Nanobody designs against an archaeal DUF424 family protein

The target is a DUF424 family protein from Archaea.

Target sequence: MSKQKEMYIKEHNLDSGLMVAVCDTELVGKCFVDGELKLEITEGFYKGEEVTEREVIASLKLATIANLVGKRAIKCAVDNNFIADANVIFVDGVPHAQMVKF

Starting nanobody, numbered sequentially along the chain: QVQLQESGGGLVQAGGSLRLSCKASGISISSYSMTWYRQAPGKERELVALIFTSGSTQTVDSVKGRFTISRDNVQNTVYLEMNNLKPEDTAVYYCNADSDDTPEEYWGQGTQVTVSS

Structure prediction before any mutation:
Amino acid sequence: MSKQKEMYIKEHNLDSGLMVAVCDTELVGKCFVDGELKLEITEGFYKGEEVTEREVIASLKLATIANLVGKRAIKCAVDNNFIADANVIFVDGVPHAQMVKF
Amino acid sequence: QVQLQESGGGLVQAGGSLRLSCKASGISISSYSMTWYRQAPGKERELVALIFTSGSTQTVDSVKGRFTISRDNVQNTVYLEMNNLKPEDTAVYYCNADSDDTPEEYWGQGTQVTVSS
């Protein structure tokens, strides 16, 4: 049994393949601004399945593209080699990255 | 004792269909994310389909629209419906159950699917 579902994952089917949007649950509905950078965590894009870390890892193995926001989502992806730490950007202290497979 | 037993594999001509089953004992599959993997000769094992505990599913792009994962919690069984099979789908198919309560995960012994042209 999953002990804690701390992230959302939402499937987006693109012409190029499966894209998943992953964010920490508490970030949904918030907007972060840092100079000209704006990061808006809309329900329509991010709020999908409530998931555990292991479920995120499985989904990232299936996905062609991932859009990741938040400390837990980014740590999960970096620790499992889906994204490089150097590719993470911060908007008002909130980490964000995109994974693309070929 | 936890066991996952795959069945339903076999030899089929290209364009054909098969339904794989994964019967579980010793666990209730309703508490697990269930996956199907496959391994073709000389290749690494690859994830093919995932069903979340909620019932939502995802599939790898190469089988999208052709393969459907489903579950029956009453029968404690996970299915993979495979349609429009192609020779490149030839592999041993494995069922997997994973729980984040412990590092333990469970695998079946596999069922061979062979698709001839």

All structures and binding effects here are computed predictions, and none is an experimental measurement.

The first design substitutes T to I at position 59 of the binder, in CDR2, where T59 only grazes target L18 and L62. The prediction is probably no real difference in affinity. I59 stays just as peripheral, so its extra hydrophobic surface seems to go unused. The starting sequence remains the template.

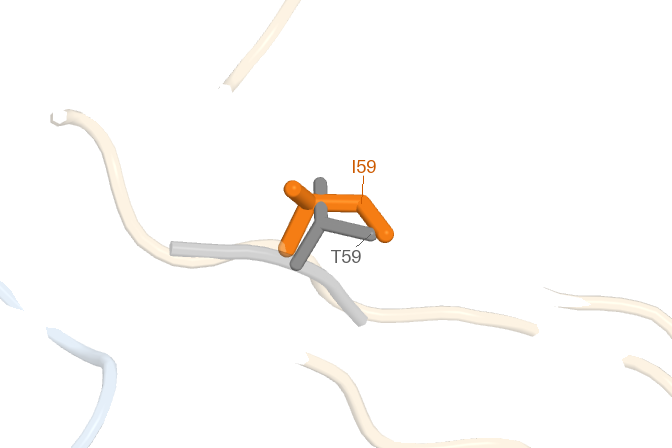
T to I at position 59, with no target residue near enough to draw; close-ups show the old side chain in gray, the new one in orange and target residues in blue. In every panel, a dashed line is a polar contact in that particular model; the discussion ignores those that don't recur across predictions.

In CDR3, P103 lightly touches R54 on a target helix. With P to D at position 103, predicted affinity rises. D103 lies against R54, forming a salt bridge and a backbone hydrogen bond. An acidic partner for the arginine and a less constrained backbone may both help. This design becomes the template.

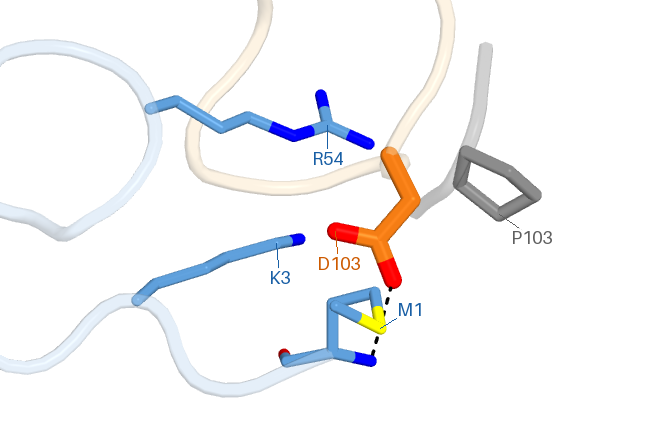
P to D at position 103, with target M1, K3 and R54.

The next substitution is T to W at position 59, where the threonine skims target L18 and L62. Against the template, the variant is predicted to bind more weakly. W59 gains no real contact, and binder K64 loses its hydrogen bond to target N13. The large ring may disturb its neighbors, and it is not kept.

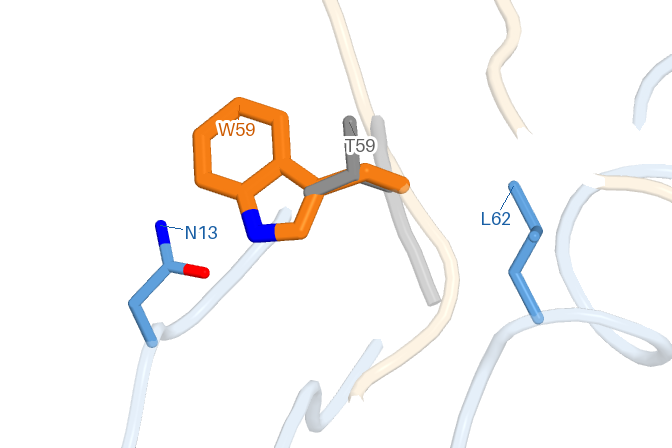
T to W at position 59, with target N13 and L62.

D100 in CDR3 rests against target K3 and makes a backbone hydrogen bond to it. Edited by D to T at position 100, the binder is expected to bind more strongly. T100 lies against target K5, and binder D98 gains a salt bridge to K3. Binder S33 and F52 pick up packing on target E55 and E49, while binder L47 and L50 lose some on the helix. Removing a charge may let this acidic loop settle better. The design becomes the template.

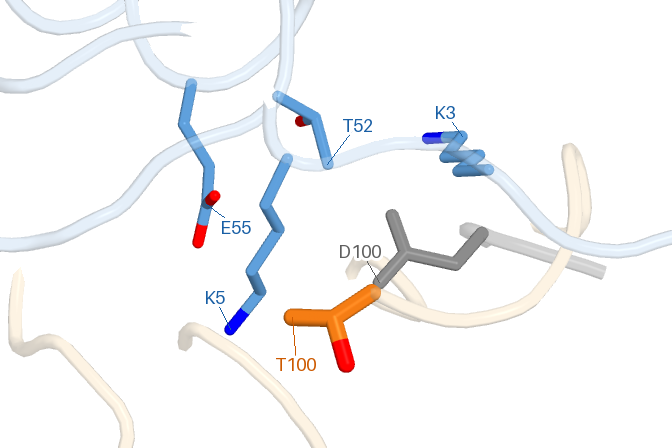
D to T at position 100, with target K3, K5, T52 and E55.

S to R at position 33 is examined next, in CDR1, where the serine sits against target E55 and hydrogen bonds to it. Predicted binding is greatly diminished, and the variant has no reliable docked position. Arginine could in principle pair with glutamate, but there is probably no room for so long a side chain. S33 stays.

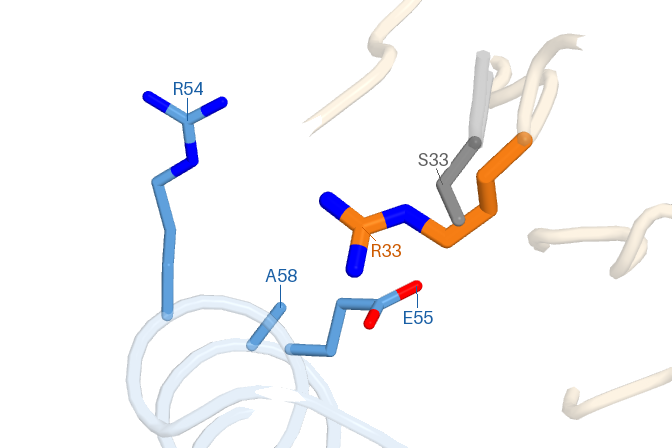
S to R at position 33, with target R54, E55 and A58.

T57 in CDR2 makes only glancing contact with target E11. For T to I at position 57, the computed result is probably no real change in affinity. I57 is equally distant, which suggests that this side chain contributes little. The template is unchanged.

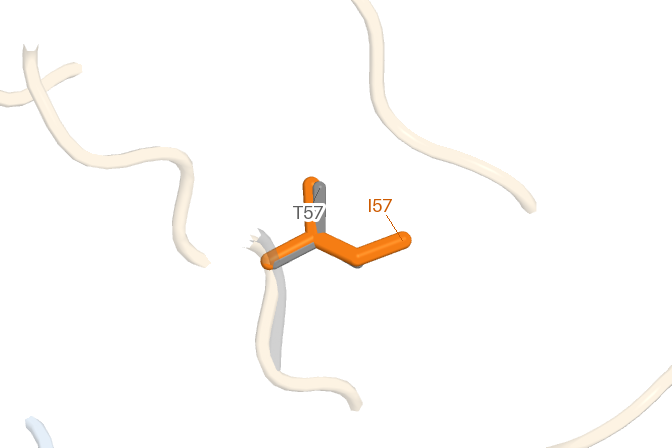
T to I at position 57, with no target residue near enough to draw.

L50 in CDR2 lies against L62 on the target helix. With L to S at position 50, predicted affinity falls sharply, and the complex cannot be placed with confidence. A small polar residue likely leaves a gap at a hydrophobic contact and may also deprive nearby binder side chains of support. L50 is retained.

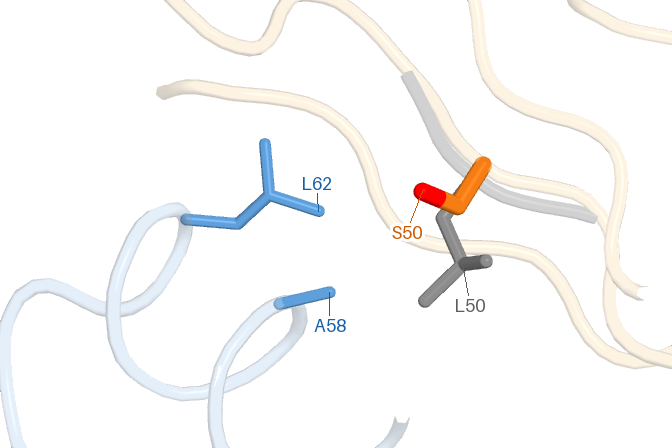
L to S at position 50, overlaid on the template's pose, with target A58 and L62.

The next design combines D to T at position 98 with T to I at position 100. Binder D98 forms salt bridges with target K3 and R54, and T100 leans on target K5. The variant is predicted to bind far more weakly than the template. The binder shifts, T98 touches R54 without a salt bridge, I100 only brushes target K3, T52 and E55, and binder S99 loses its backbone hydrogen bond to K3. The lost charge is a plausible cause, but this design cannot separate the substitutions. Neither is kept.

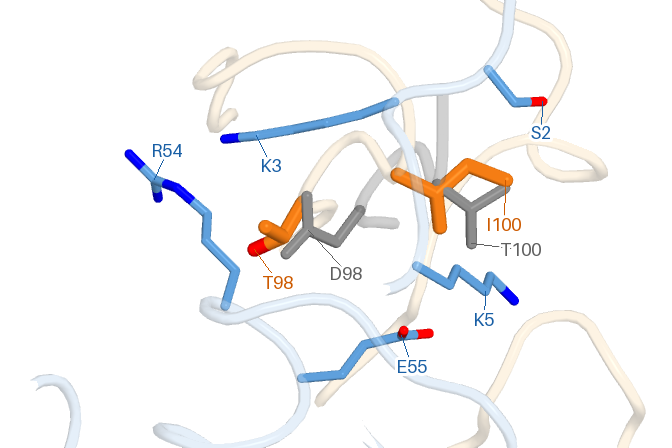
D to T at position 98 and T to I at position 100, with target S2, K3, K5, R54 and E55.

F52 in CDR2 nestles against target E49, V51 and E55. Edited by F to Y at position 52, the binder is expected to bind much less strongly, and no dependable pose emerges. Tyrosine adds only a hydroxyl, so the ring probably occupies a snug site that cannot accommodate a polar tip. F52 stays.

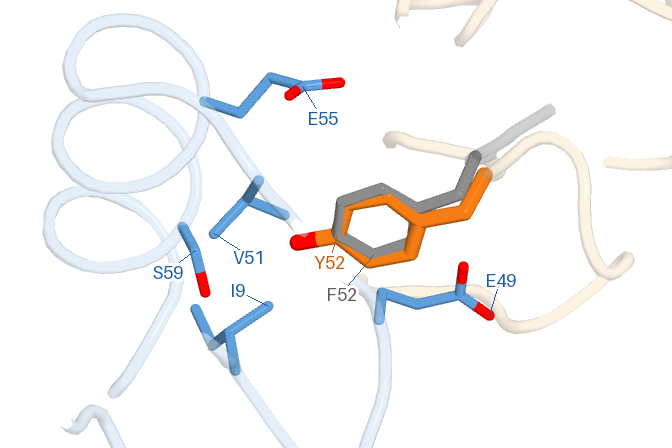
F to Y at position 52, with target I9, E49, V51, E55 and S59.

D to S at position 98 changes only the aspartate that bridges target K3 and R54. Modelled binding is greatly diminished. S98 hydrogen bonds to R54, but the salt bridges are gone, as is the backbone hydrogen bond from binder S99 to K3. Both neutral replacements tried here show these losses, which points to the negative charge as an anchor for CDR3. The template keeps D98.

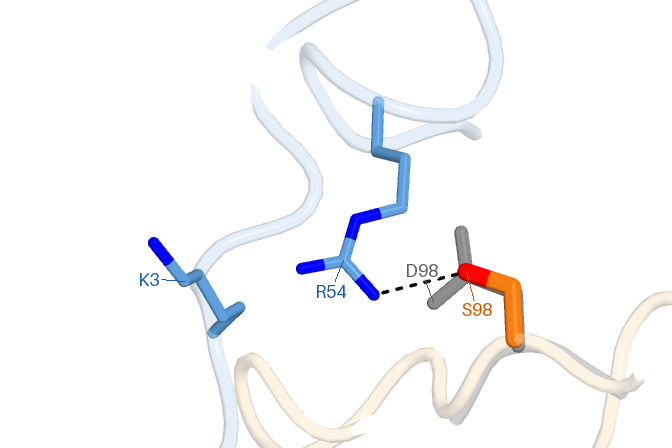
D to S at position 98, with target K3 and R54.

E105 in CDR3 has no persistent contact with the target. For E to Q at position 105, the prediction is a probable gain in affinity. Q105 merely grazes target R54, so direct contacts do not explain the result, though less charge crowding in the acidic loop might. This design becomes the template.

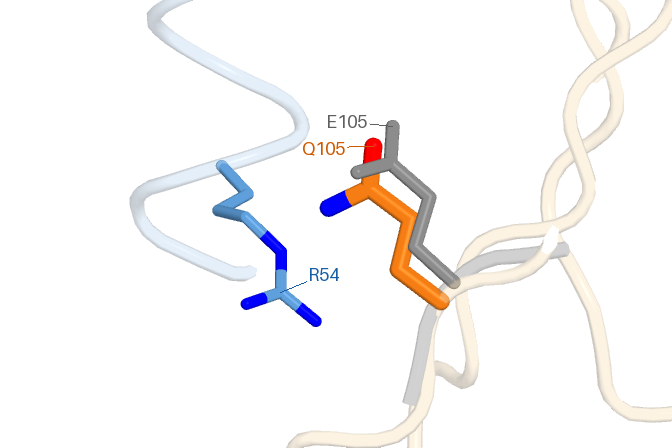
E to Q at position 105, with target R54.

Q58 in CDR2 rests on target L18 and hydrogen bonds to target S59. With Q to L at position 58, predicted affinity rises. L58 gives up the hydrogen bond but fits against target E11, L18, V20 and S59, and binder D61 gains contact with L18. This patch between the target's strands and helix is largely hydrophobic, which likely suits leucine better than an amide. The substitution is carried forward.

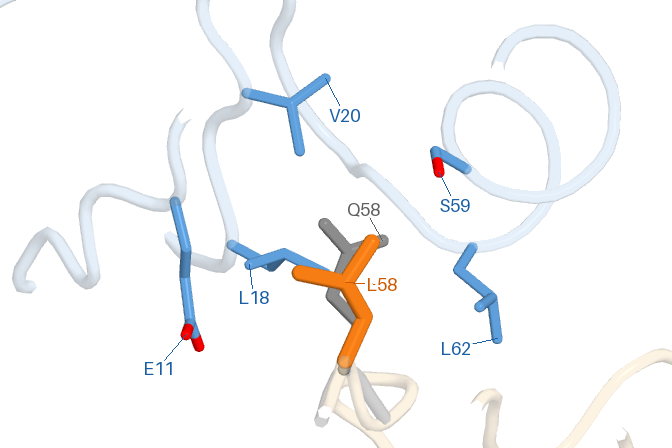
Q to L at position 58, with target E11, L18, V20, S59 and L62.

The next substitution is T to Y at position 53, in CDR2, where the threonine just reaches target K5. Compared with the template, the variant is predicted to bind far more weakly. Yet Y53 lies against K5 and hydrogen bonds to it, and binder L58 gains contact with target L62. These contacts do not account for the loss; the bulky ring may strain the loop. T53 stays.

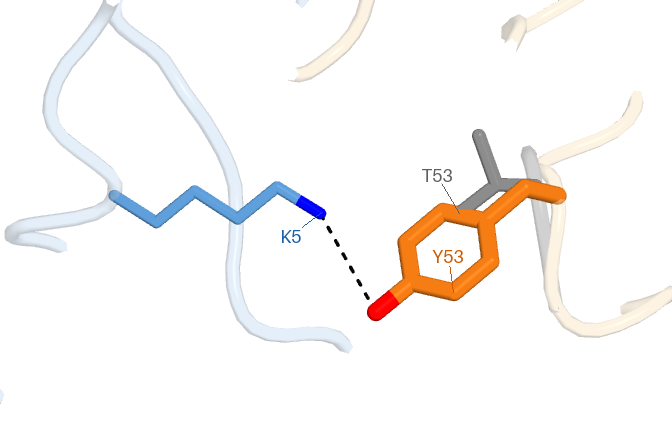
T to Y at position 53, with target K5.

S56 in CDR2 hydrogen bonds to E49 on a target strand. Edited by S to H at position 56, the binder is expected to bind about as strongly as before. H56 rests on E49 and hydrogen bonds to target E11 instead, apparently an even trade. The template is unchanged.

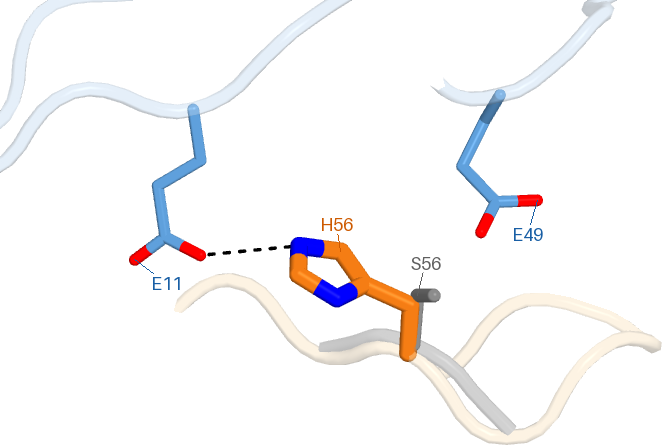
S to H at position 56, with target E11 and E49.

S to R at position 56 is examined together with D to T at position 101. Binder S56 hydrogen bonds to target E49, while D101 in CDR3 only skims target K3. Predicted binding is enhanced. R56 lies along target E11 and G48 and forms a salt bridge with E11, despite the like charge of target K10 nearby. T101 makes a backbone-to-backbone hydrogen bond with K3. Binder S54 adds a backbone hydrogen bond to E49 and L58 reaches target L62, while D61 loses its packing on target L18. The new ion pair, the backbone pairing or both could be responsible. Both substitutions enter the template.

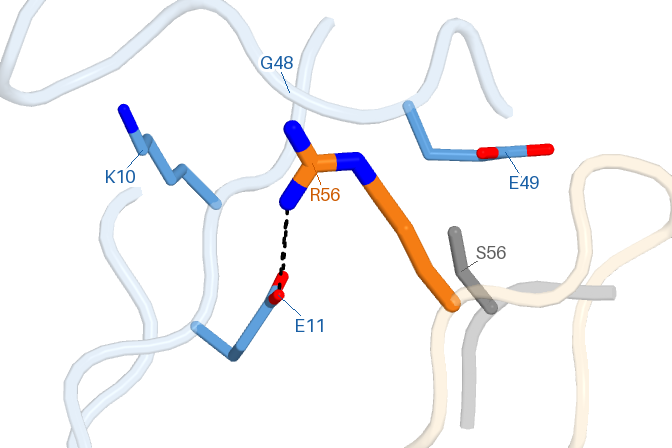
S to R at position 56, with target K10, E11, G48 and E49.

Binder T59 now brushes only target L18. For T to L at position 59, the computed result is probably no real difference in affinity. L59 remains at the fringe of target L18 and L62. As with isoleucine and tryptophan, added hydrophobic bulk seems to find nothing to grip, and T59 stays.

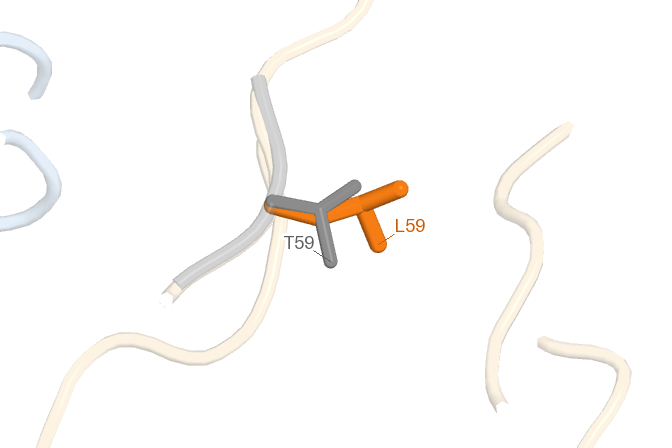
T to L at position 59, with no target residue near enough to draw.

Binder T101 pairs its backbone with that of target K3. With T to P at position 101, predicted affinity falls. P101 has no lasting target contact, and the backbone hydrogen bonds from binder S99 to K3 and from D103 to target R54 disappear, along with S33's packing on target E55. D103 gains contact with K3 and a salt bridge to R54, evidently not enough to compensate. Proline lacks an amide hydrogen and restricts the backbone, which probably disrupts the loop's fit. T101 is retained.

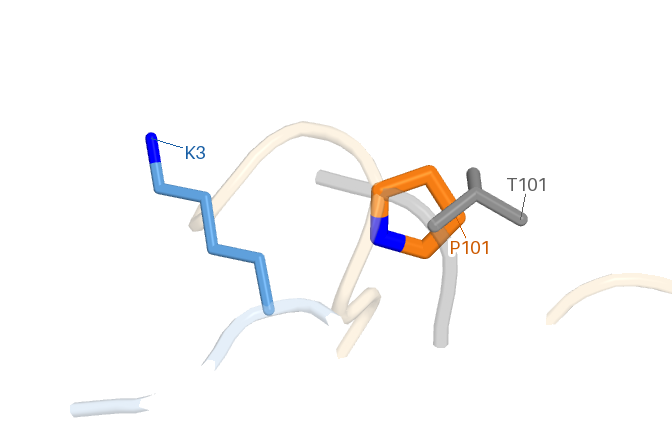
T to P at position 101, with target K3.

S54 in CDR2 makes side-chain and backbone hydrogen bonds to target E49. The variant with S to D at position 54 is predicted to bind more weakly than the template. D54 still touches E49, but the hydrogen bonds give way to a close approach of negative charges that likely repel. Binder K64 gains contact with target N13 without offsetting this, and S54 stays.

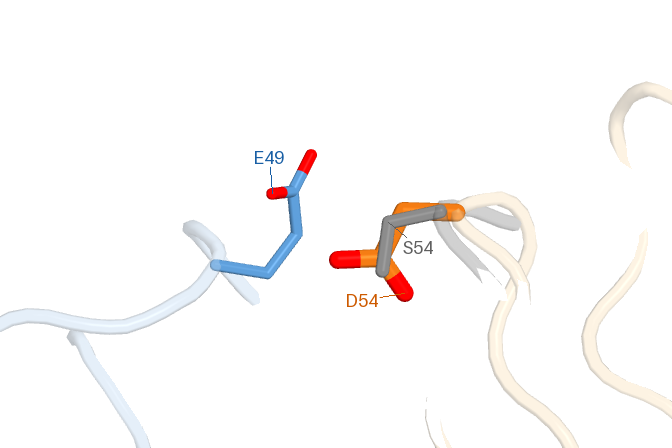
S to D at position 54, with target E49.

The best design overall carries S to R at position 56, Q to L at 58, D to T at 100 and 101, P to D at 103 and E to Q at 105. It is predicted to bind far better than the starting nanobody, and its interface is modelled with confidence.

Final sequence: QVQLQESGGGLVQAGGSLRLSCKASGISISSYSMTWYRQAPGKERELVALIFTSGRTLTVDSVKGRFTISRDNVQNTVYLEMNNLKPEDTAVYYCNADSTTTDEQYWGQGTQVTVSS

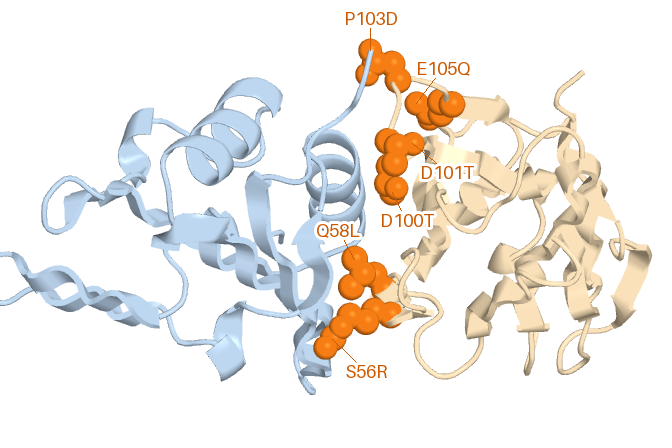
The whole final complex, with the target in pale blue, the binder in pale orange and side chains that differ from the start as orange spheres.

Against this target, the predictions favor a close-fitting hydrophobic core: binder F52 against target I9, E49, V51 and E55, and leucine at 58 against target L18, V20 and L62. Leucine at 50 also appears important, although it is not among the final direct contacts. Framework L47 and D61 contact the target too, but were not varied. Around the core, the predictions favor small polar residues at binder positions 33, 53 and 54, near target E55 and E49. Arginine at 56 pairs with target E11, though its benefit is seen only together with T101.

In CDR3, the predictions favor aspartate at 98 between target K3 and R54, aspartate at 103 beside R54, neutral residues at 100 and 105, and a backbone at 101 that can hydrogen bond to K3. They argue against bulky residues at 33 and 53, tyrosine at 52, serine at 50, an acid at 54, loss of the charge at 98 and proline at 101. The hydrophobic substitutions at 57 and 59 offer no predicted gain, and tryptophan at 59 is best avoided.